Designing a Minibinder for a Bacterial Aldolase

A surface of strands and loops poses a mixed chemical problem: a binder must cover nonpolar side chains while satisfying the charges and backbone groups among them. The target here is 4-hydroxy-4-methyl-2-oxoglutarate aldolase from Noviherbaspirillum. All structures and binding outcomes below are computed rather than measured.

Target sequence: MNQASTSDLHDACMNNPECQLQVARPGLKSFGAKPVYNGEITTVAASNGAPLRLRDQLSEPGQQRVLVVEGGGHAAEWALLGDKLSQLALDNGWSGVVLNGYVRDVATLRNIPLGIHALGSISSRPRWPAHIQAMHDIALAFQGVRFLPGQWLYADEDGIVVVARRITV

Starting binder: SLEEIAERLKALAESGEGEEEFVEVLALFFRRNPSDLGGTKKHYRKLYAAYQADPTPERIAELRVLARVAVRVYFADNGLEYRDQ

A model of the two together, with the target as the first chain:
């Protein structure tokens, strides 16, 4: 089923408080081969030193969800998502990943039909994965959006919008 | 003020320096903040207890991640701009 554009979703929701519409500020860029995607939000916070923690989440059945990741923002030192984790996400049925941080393997990512948004790219990854616990199931905040598990995220070439629940148009 | 505490916490969490001051400011931030900050206060209690029991680099790294999440949520909840620098 083709998704309504984020601009049309904005216009449909802008005067309806029940939508609880949020519009992401500019600054997240599309990297995957699927720039148009949507799904139920689940959240994780991971550090720059623990890219394997995203593996734990992305190894679960995706059920067409979007994983929203706090990865350190512009201050992040390392890429947290590359070609192998992105392929894992696609294989497990994730709709997309929205990362407050950086990706790498950009040329390969453009051939993976997963929704991917991030601040940009950087060549490096952590030298050794630290064994630290990721935090799940919490609110995240970036780009002017408060991301809560259970909300619905819609992305396209114009940007990202978040609403309280799936909109069937 | 709580805003000043949040700004100091942000700087300490981002720099990775001043572990003793970081832990003190983090504790002060959560003590002064009445909100659960989207679930981060609950996570803080667990992670801080683990840090007190065994203050390894892994435990402090977990607290730094928590601090970044909590400050971003605090800024969003109060209409403040979070700047990454």
């Amino acid at each position: 089923m083709n998704q309504a554009s984020t601009s049309d979703l904005h216009d449909a929701c802008m005067n309806n408080p029940e939508c609880q519409l949020q519009v992401a500020r500019p600054g997240l860029k599309s990297f995957g081969a699927k720039p148009v995607y949507n799904g139920e939000i689940t959240t994780v916070a991971a550090s720059n030193g623990a890219p394997l923690r995203l593996r734990d989440q992305l190894s679960e059945p995706g059920q067409q969800r979007v994983l929203v990741v706090e990865g350190g923002g512009h201050a992040a030192e390392w890429a947290l998502l590359g070609d192998k984790l992105s392929q894992l996400a696609l294989d497990n049925g994730w709709s997309g990943v929205v990362l407050n941080g950086y990706v790498r393997d950009v040329a390969t990512l453009r051939n993976i039909p997963l929704g991917i948004h991030a601040l940009g790219s950087i060549s490096s990854r952590p030298r050794w994965p630290a064994h630290i616990q990721a935090m799940h199931d919490i609110a995240l905040a970036f780009q002017g959006v408060r991301f809560l598990p259970g909300q619905w995220l819609y992305a396209d070439e114009d940007g990202i919008v978040v609403v309280a629940r799936r909109i069937t148009v | 003020s709580l805003e000043e505490i949040a700004e100091r916490l942000k700087a300490l969490a981002e720099s990775g320096e001043g572990e003793e001051e970081f832990v003190e400011v983090l504790a002060l931030f959560f003590r002064r903040n009445p909100s659960d900050l989207g679930g981060t206060k609950k996570h803080y209690r667990k992670l801080y207890a683990a840090y007190q029991a065994d203050p390894t680099p892994e435990r402090i790294a977990e607290l730094r991640v928590l601090a970044r999440v909590a400050v971003r949520v605090y800024f969003a909840d109060n209409g403040l701009e979070y700047r990454d620098q």

The binder initially meets the target through its third and fourth helices and a terminal loop. Each design mutates the best binder so far, called the template, and is compared with it. Residues belong to the binder unless marked as the target's.

1. His43→Asp, Glu62→Asn and Asp77→Arg together are predicted to diminish binding greatly. No reliable complex emerges. In the template, His43 rests on target Met135 and Ile138, Glu62 hydrogen-bonds to the backbone of target Gln133, and Asp77 forms a salt bridge with target Arg146. Repulsion between arginines is one possible cause.

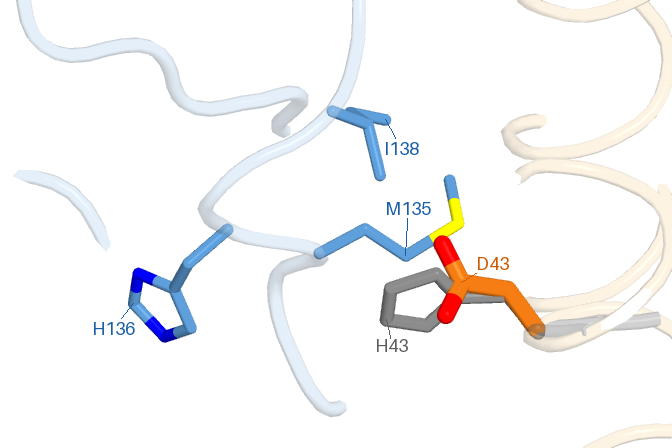
His43→Asp laid onto the template's pose, with the old side chain gray, the new one orange, and target Met135, His136 and Ile138 blue. Only one of the repeated predictions is pictured each time, with dashes for its possible hydrogen bonds; the text counts only contacts that most of the models share.

2. Glu58→Asp, Glu62→His and Asp77→Glu diminish predicted binding. Glu77 preserves the salt bridge, but His62 lacks the backbone hydrogen bond, and position 58 loses its glancing contacts. Asp84 also stops packing against target His74, so several losses may contribute.

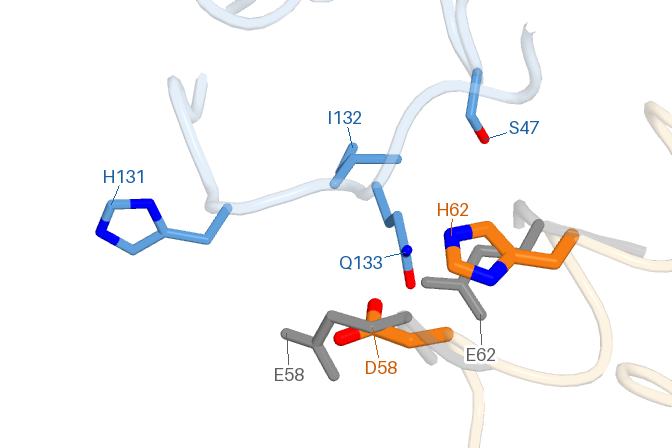
Glu62→His and Glu58→Asp near target His131, Ile132 and Gln133.

3. Glu62→Ser leaves predicted binding about the same and is not retained. The short hydroxyl side chain trades contacts with target Ile132 and Gln133 for hydrogen bonds to the backbone of target Ser47 and Asn48, apparently an even exchange.

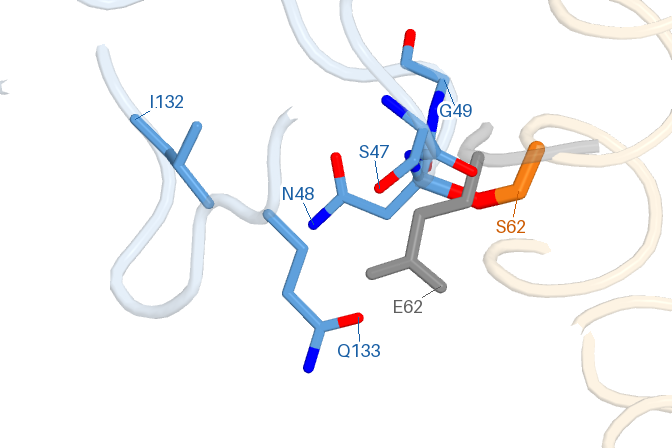
Glu62→Ser with target Ser47, Asn48, Ile132 and Gln133.

4. Pairing Glu62→Leu with Asp84→Phe is expected to diminish binding. The new residues still touch target Ile132 and His74, respectively, but their nonpolar side chains cannot reproduce the hydrogen bonds to target Gln133 and His74, which may explain the decline.

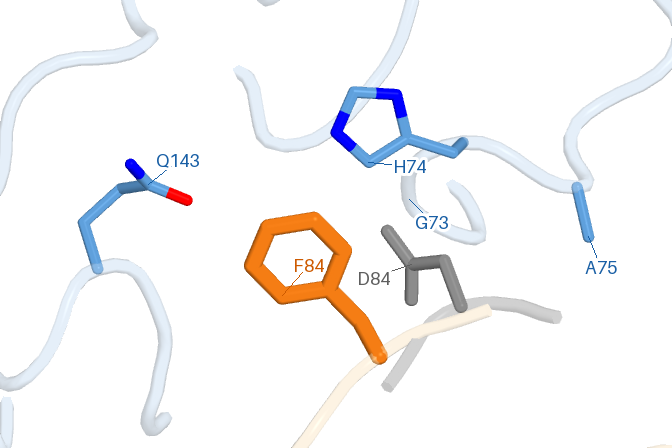
Asp84→Phe beside target Gly73 and His74.

5. Val65→Tyr is predicted to diminish binding. The larger ring keeps contact with target Ala46 and Met135 and exchanges target Ser47 for Asn48 and Gly49. Meanwhile, Asp84 loses packing and a hydrogen bond with target His74, suggesting that accommodating the ring in this template disturbs contacts elsewhere.

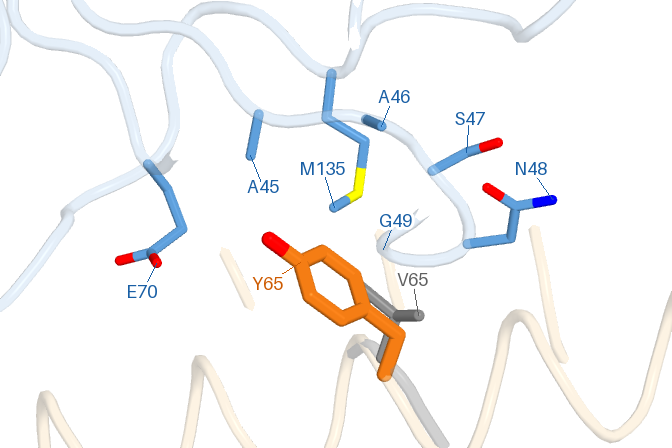
Val65→Tyr near target Ala46, Asn48, Gly49 and Met135, with the old binder laid onto the new pose.

6. With Thr40→Val and Asp77→Ser, computed binding diminishes. Val40 gains packing against target Ile138, but neutral Ser77 hardly reaches target Arg146, and Arg72 loses its salt bridge to target Glu70. The lost charge pairs probably outweigh the added nonpolar contact.

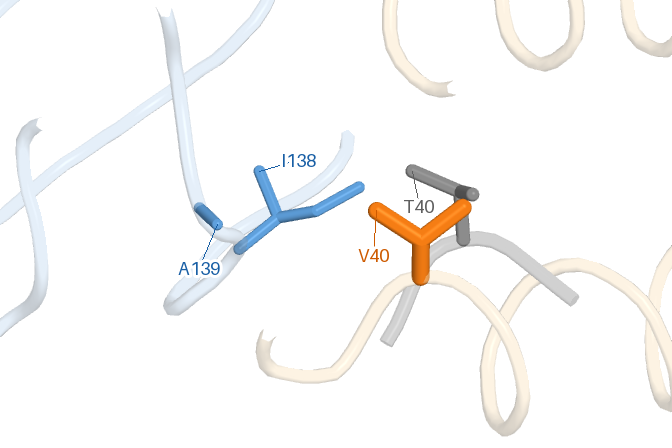
Thr40→Val beside target Ile138 and Ala139.

7. Gly38→Trp, His43→Leu and Glu58→Met sharply diminish predicted binding. The binder can no longer be placed with confidence. Gly38 in the template makes a backbone hydrogen bond with target Ala139, a close approach that tryptophan might obstruct, although the other mutations could also be responsible.

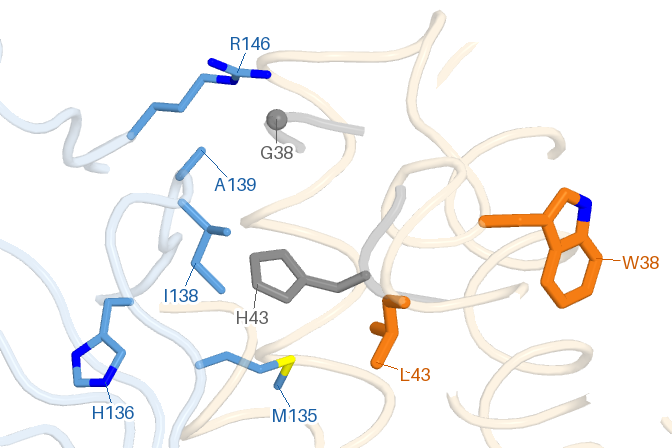
Gly38→Trp and His43→Leu laid onto the template's pose, near target Met135, Ile138 and Ala139.

8. Ala76→Asn is predicted to boost binding. Alanine only grazes target Ala141, whereas the longer asparagine packs against it, and Val69 gains contact with target Ile138. The benefit seems to come from closer packing. This design becomes the template.

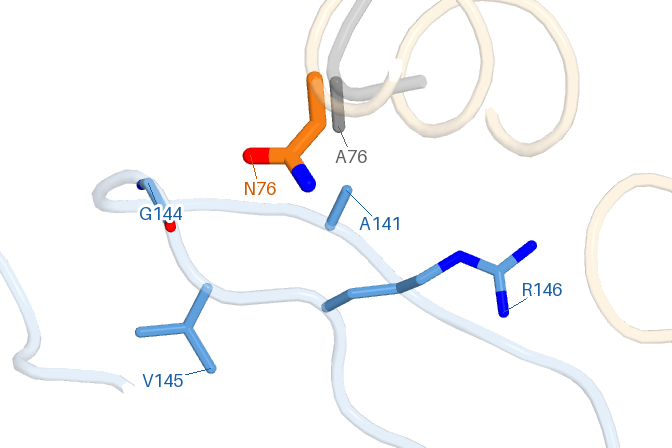
Ala76→Asn with target Ala141, Gly144, Val145 and Arg146.

9. Combining Val65→Gln, Val69→Tyr and Asp77→Tyr greatly diminishes modelled binding and leaves the pose uncertain. The template's valines cover largely nonpolar surface, with Val69 against target Ile138 and Leu140. Crowding there, added polarity at position 65 and removal of the charge at 77 are all plausible causes.

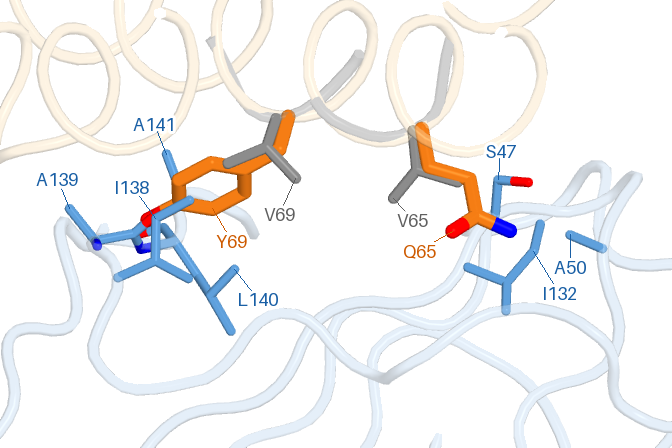
Val69→Tyr and Val65→Gln laid onto the template's pose, near target Ser47, Ile138 and Leu140.

10. Arg72→Val is expected to diminish binding severely, with no dependable pose. Arginine lies against target Glu70 and pairs with its charge. Valine offers neither the reach nor the charge, and either loss could matter.

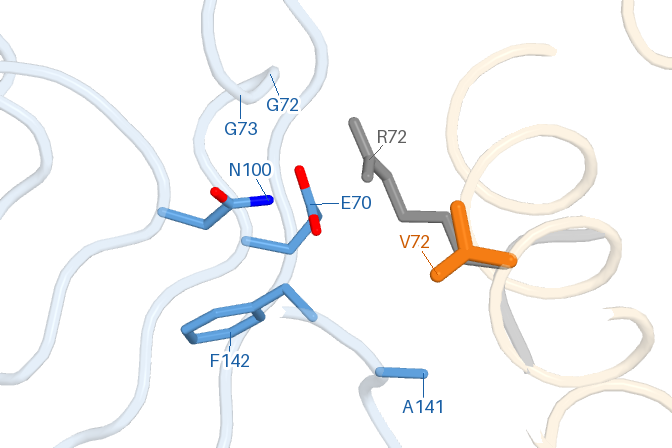
Arg72→Val laid onto the template's pose, near target Glu70 and Ala141.

11. Asp77→Lys strongly diminishes predicted binding. The salt bridge to target Arg146 gives way to a marginal contact between positive side chains. Because the mutation stands alone, it supports the inference that this position needs an acid.

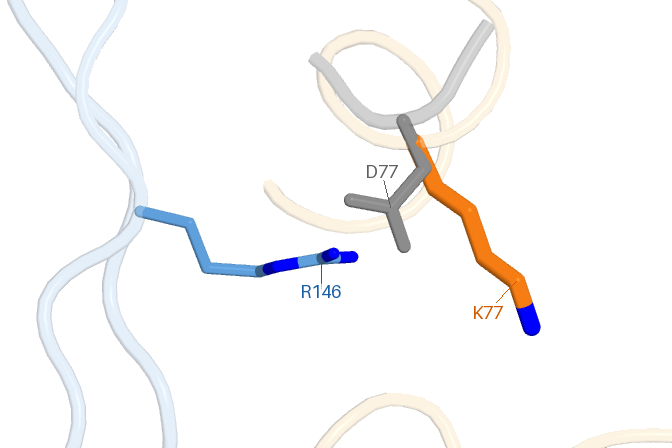
Asp77→Lys beside target Arg146.

12. With Glu58→Lys, Leu66→Pro and Val69→Ala, predicted binding diminishes greatly, and no convincing complex forms. Leu66 normally covers target Met135, and Val69 covers target Ile138 and Leu140. Proline may distort the fourth helix, while alanine leaves less nonpolar surface to bury.

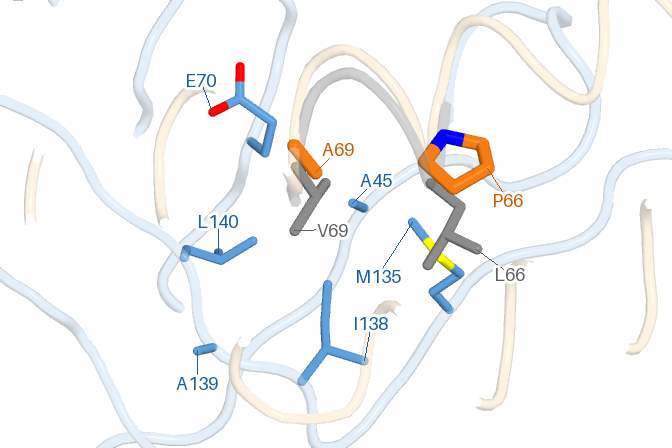
Val69→Ala and Leu66→Pro with target Met135, Ile138 and Leu140.

13. Asp77→Trp is predicted to diminish binding steeply. The indole lies against target Arg146, but the salt bridge is gone, and Arg72 and Asp84 also lose contacts. Aromatic packing appears to be a poor substitute for charge pairing here.

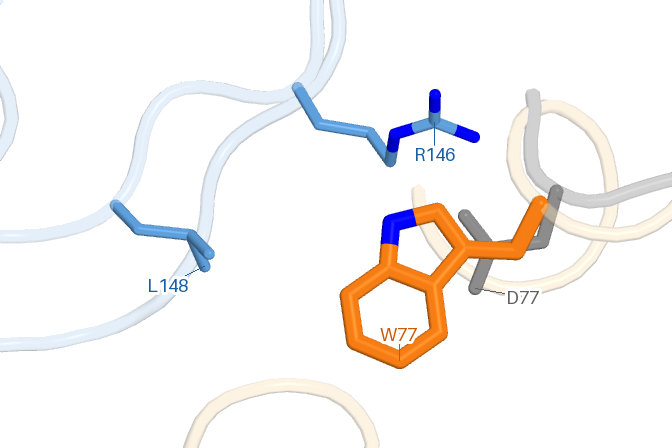
Asp77→Trp near target Arg146 and Leu148.

14. Leu37→Asp with Val73→Trp greatly diminishes computed binding, leaving no trustworthy pose. Val73 sits against target Ala139 and Leu140, where tryptophan may be too large. Leu37 only brushes the target, but placing a charge near that nonpolar surface could also be costly.

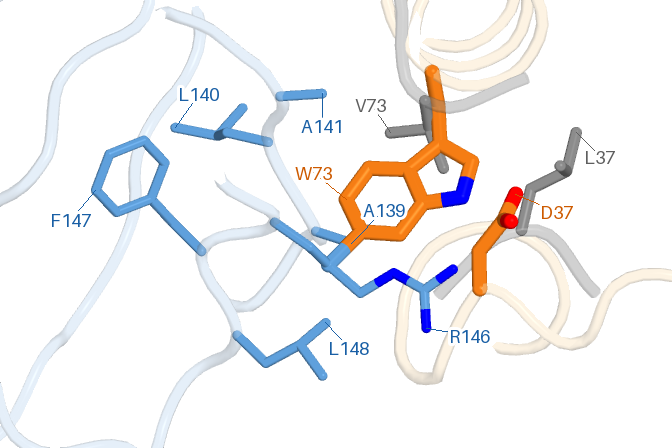
Val73→Trp and Leu37→Asp near target Ala139, Leu140, Arg146 and Leu148.

15. Asp36→Val with Glu62→Ser boosts predicted binding. Glu62 makes only faint contacts in this template, while serine hydrogen-bonds to the backbone of target Ser47 and Asn48. Position 36 has no steady contact before or after, but neighboring Leu37 now reaches target Leu148. Asn76 gains a bond to the target backbone as Gly38 loses one. Serine alone was neutral on the earlier template, so the credit cannot be assigned to either mutation. Both are carried forward.

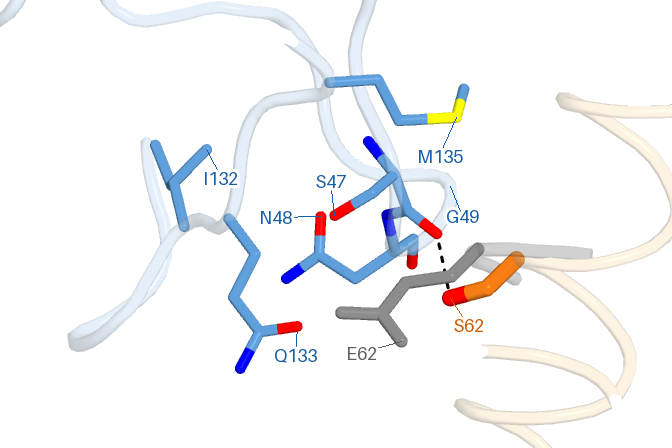
Glu62→Ser near target Ser47, Asn48, Gln133 and Met135.

16. Leu37→Pro, Val65→Tyr and Val69→Ile together are predicted to boost binding. Pro37 touches target Ala139 as well as Leu148. Tyr65 replaces a now loosely engaged valine and lies across target Ala46, Asn48 and Gly49, while Ile69 keeps target Ile138 but leaves Leu140. Thr40 gains a hydrogen bond to the backbone of target Ala139, although Arg72 loses its salt bridge. The contrast with design 5 suggests that tyrosine's value depends on its surroundings. All three mutations enter the template.

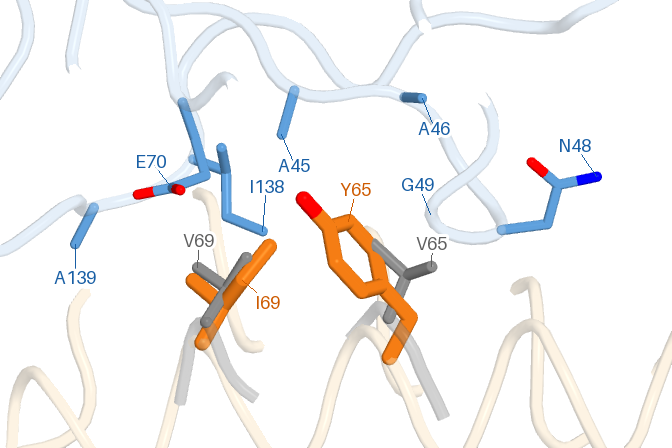
Val65→Tyr and Val69→Ile with target Ala46, Asn48, Gly49 and Ile138.

17. Tyr65→Phe with Asn76→His diminishes modelled binding. Phenylalanine keeps the ring's contacts and adds target Met135, while histidine hydrogen-bonds to target Gln22 and the backbone of target Gly144. Positions 73 and 76 both lose target Ala141, but the contacts do not clearly explain the result.

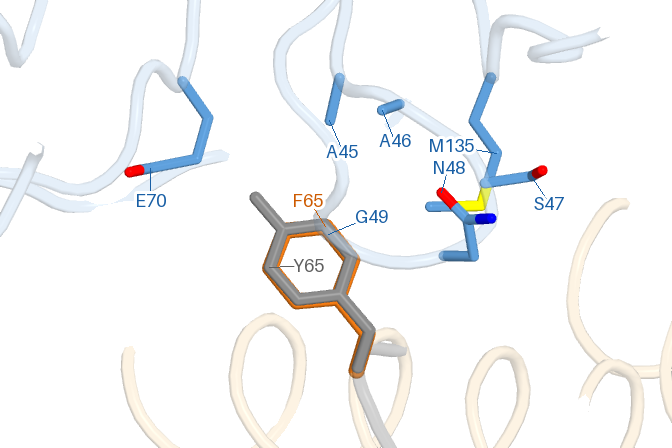
Tyr65→Phe near target Ala46, Asn48, Gly49 and Met135.

18. Lys46→Arg leaves predicted binding essentially unchanged. Both positive side chains merely skim the target around its Gln133, consistent with a peripheral position. The template stands.

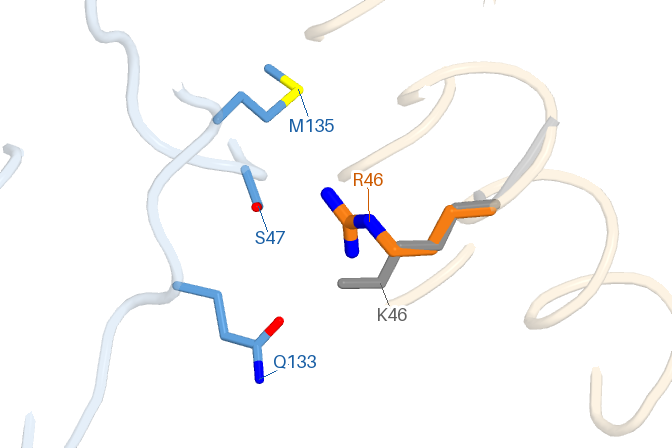
Lys46→Arg near target Ser47, Gln133 and Met135.

The best binder overall is design 16, which carries Asp36→Val, Leu37→Pro, Glu62→Ser, Val65→Tyr, Val69→Ile and Ala76→Asn. Its interface is modelled with confidence, and it is predicted to bind far better than the starting binder.

Final sequence: SLEEIAERLKALAESGEGEEEFVEVLALFFRRNPSVPGGTKKHYRKLYAAYQADPTPERIASLRYLARIAVRVYFNDNGLEYRDQ

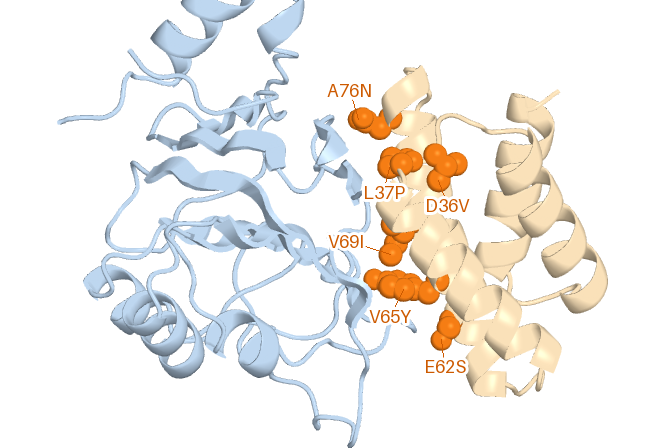
The final complex, with the target pale blue, the binder pale orange and side chains that differ from the start shown as orange spheres.

For this target, the predictions favor a nonpolar center flanked by polar contacts. His43 and Leu66 cover target Met135, while the branched Ile69 and Val73 cover the target stretch from Ile138 to Ala141, with Pro37 against target Ala139 and Leu148. Thr40, His43 and Ser62 supply hydrogen bonds to the target backbone. Asn76 is favored over alanine against target Ala141, and Tyr65 suits the target's Asn48 loop in the final context, though not in the starting one. Among charged residues, the predictions favor aspartate at 77, opposite target Arg146, and the long arginine at 72, even though its salt bridge is absent from the final complex. They disfavor positive or aromatic residues at 77 and valine at 72. Less certainly, because those mutations came in groups, they also argue against large aromatics at 38, 69 and 73 and proline within the fourth helix.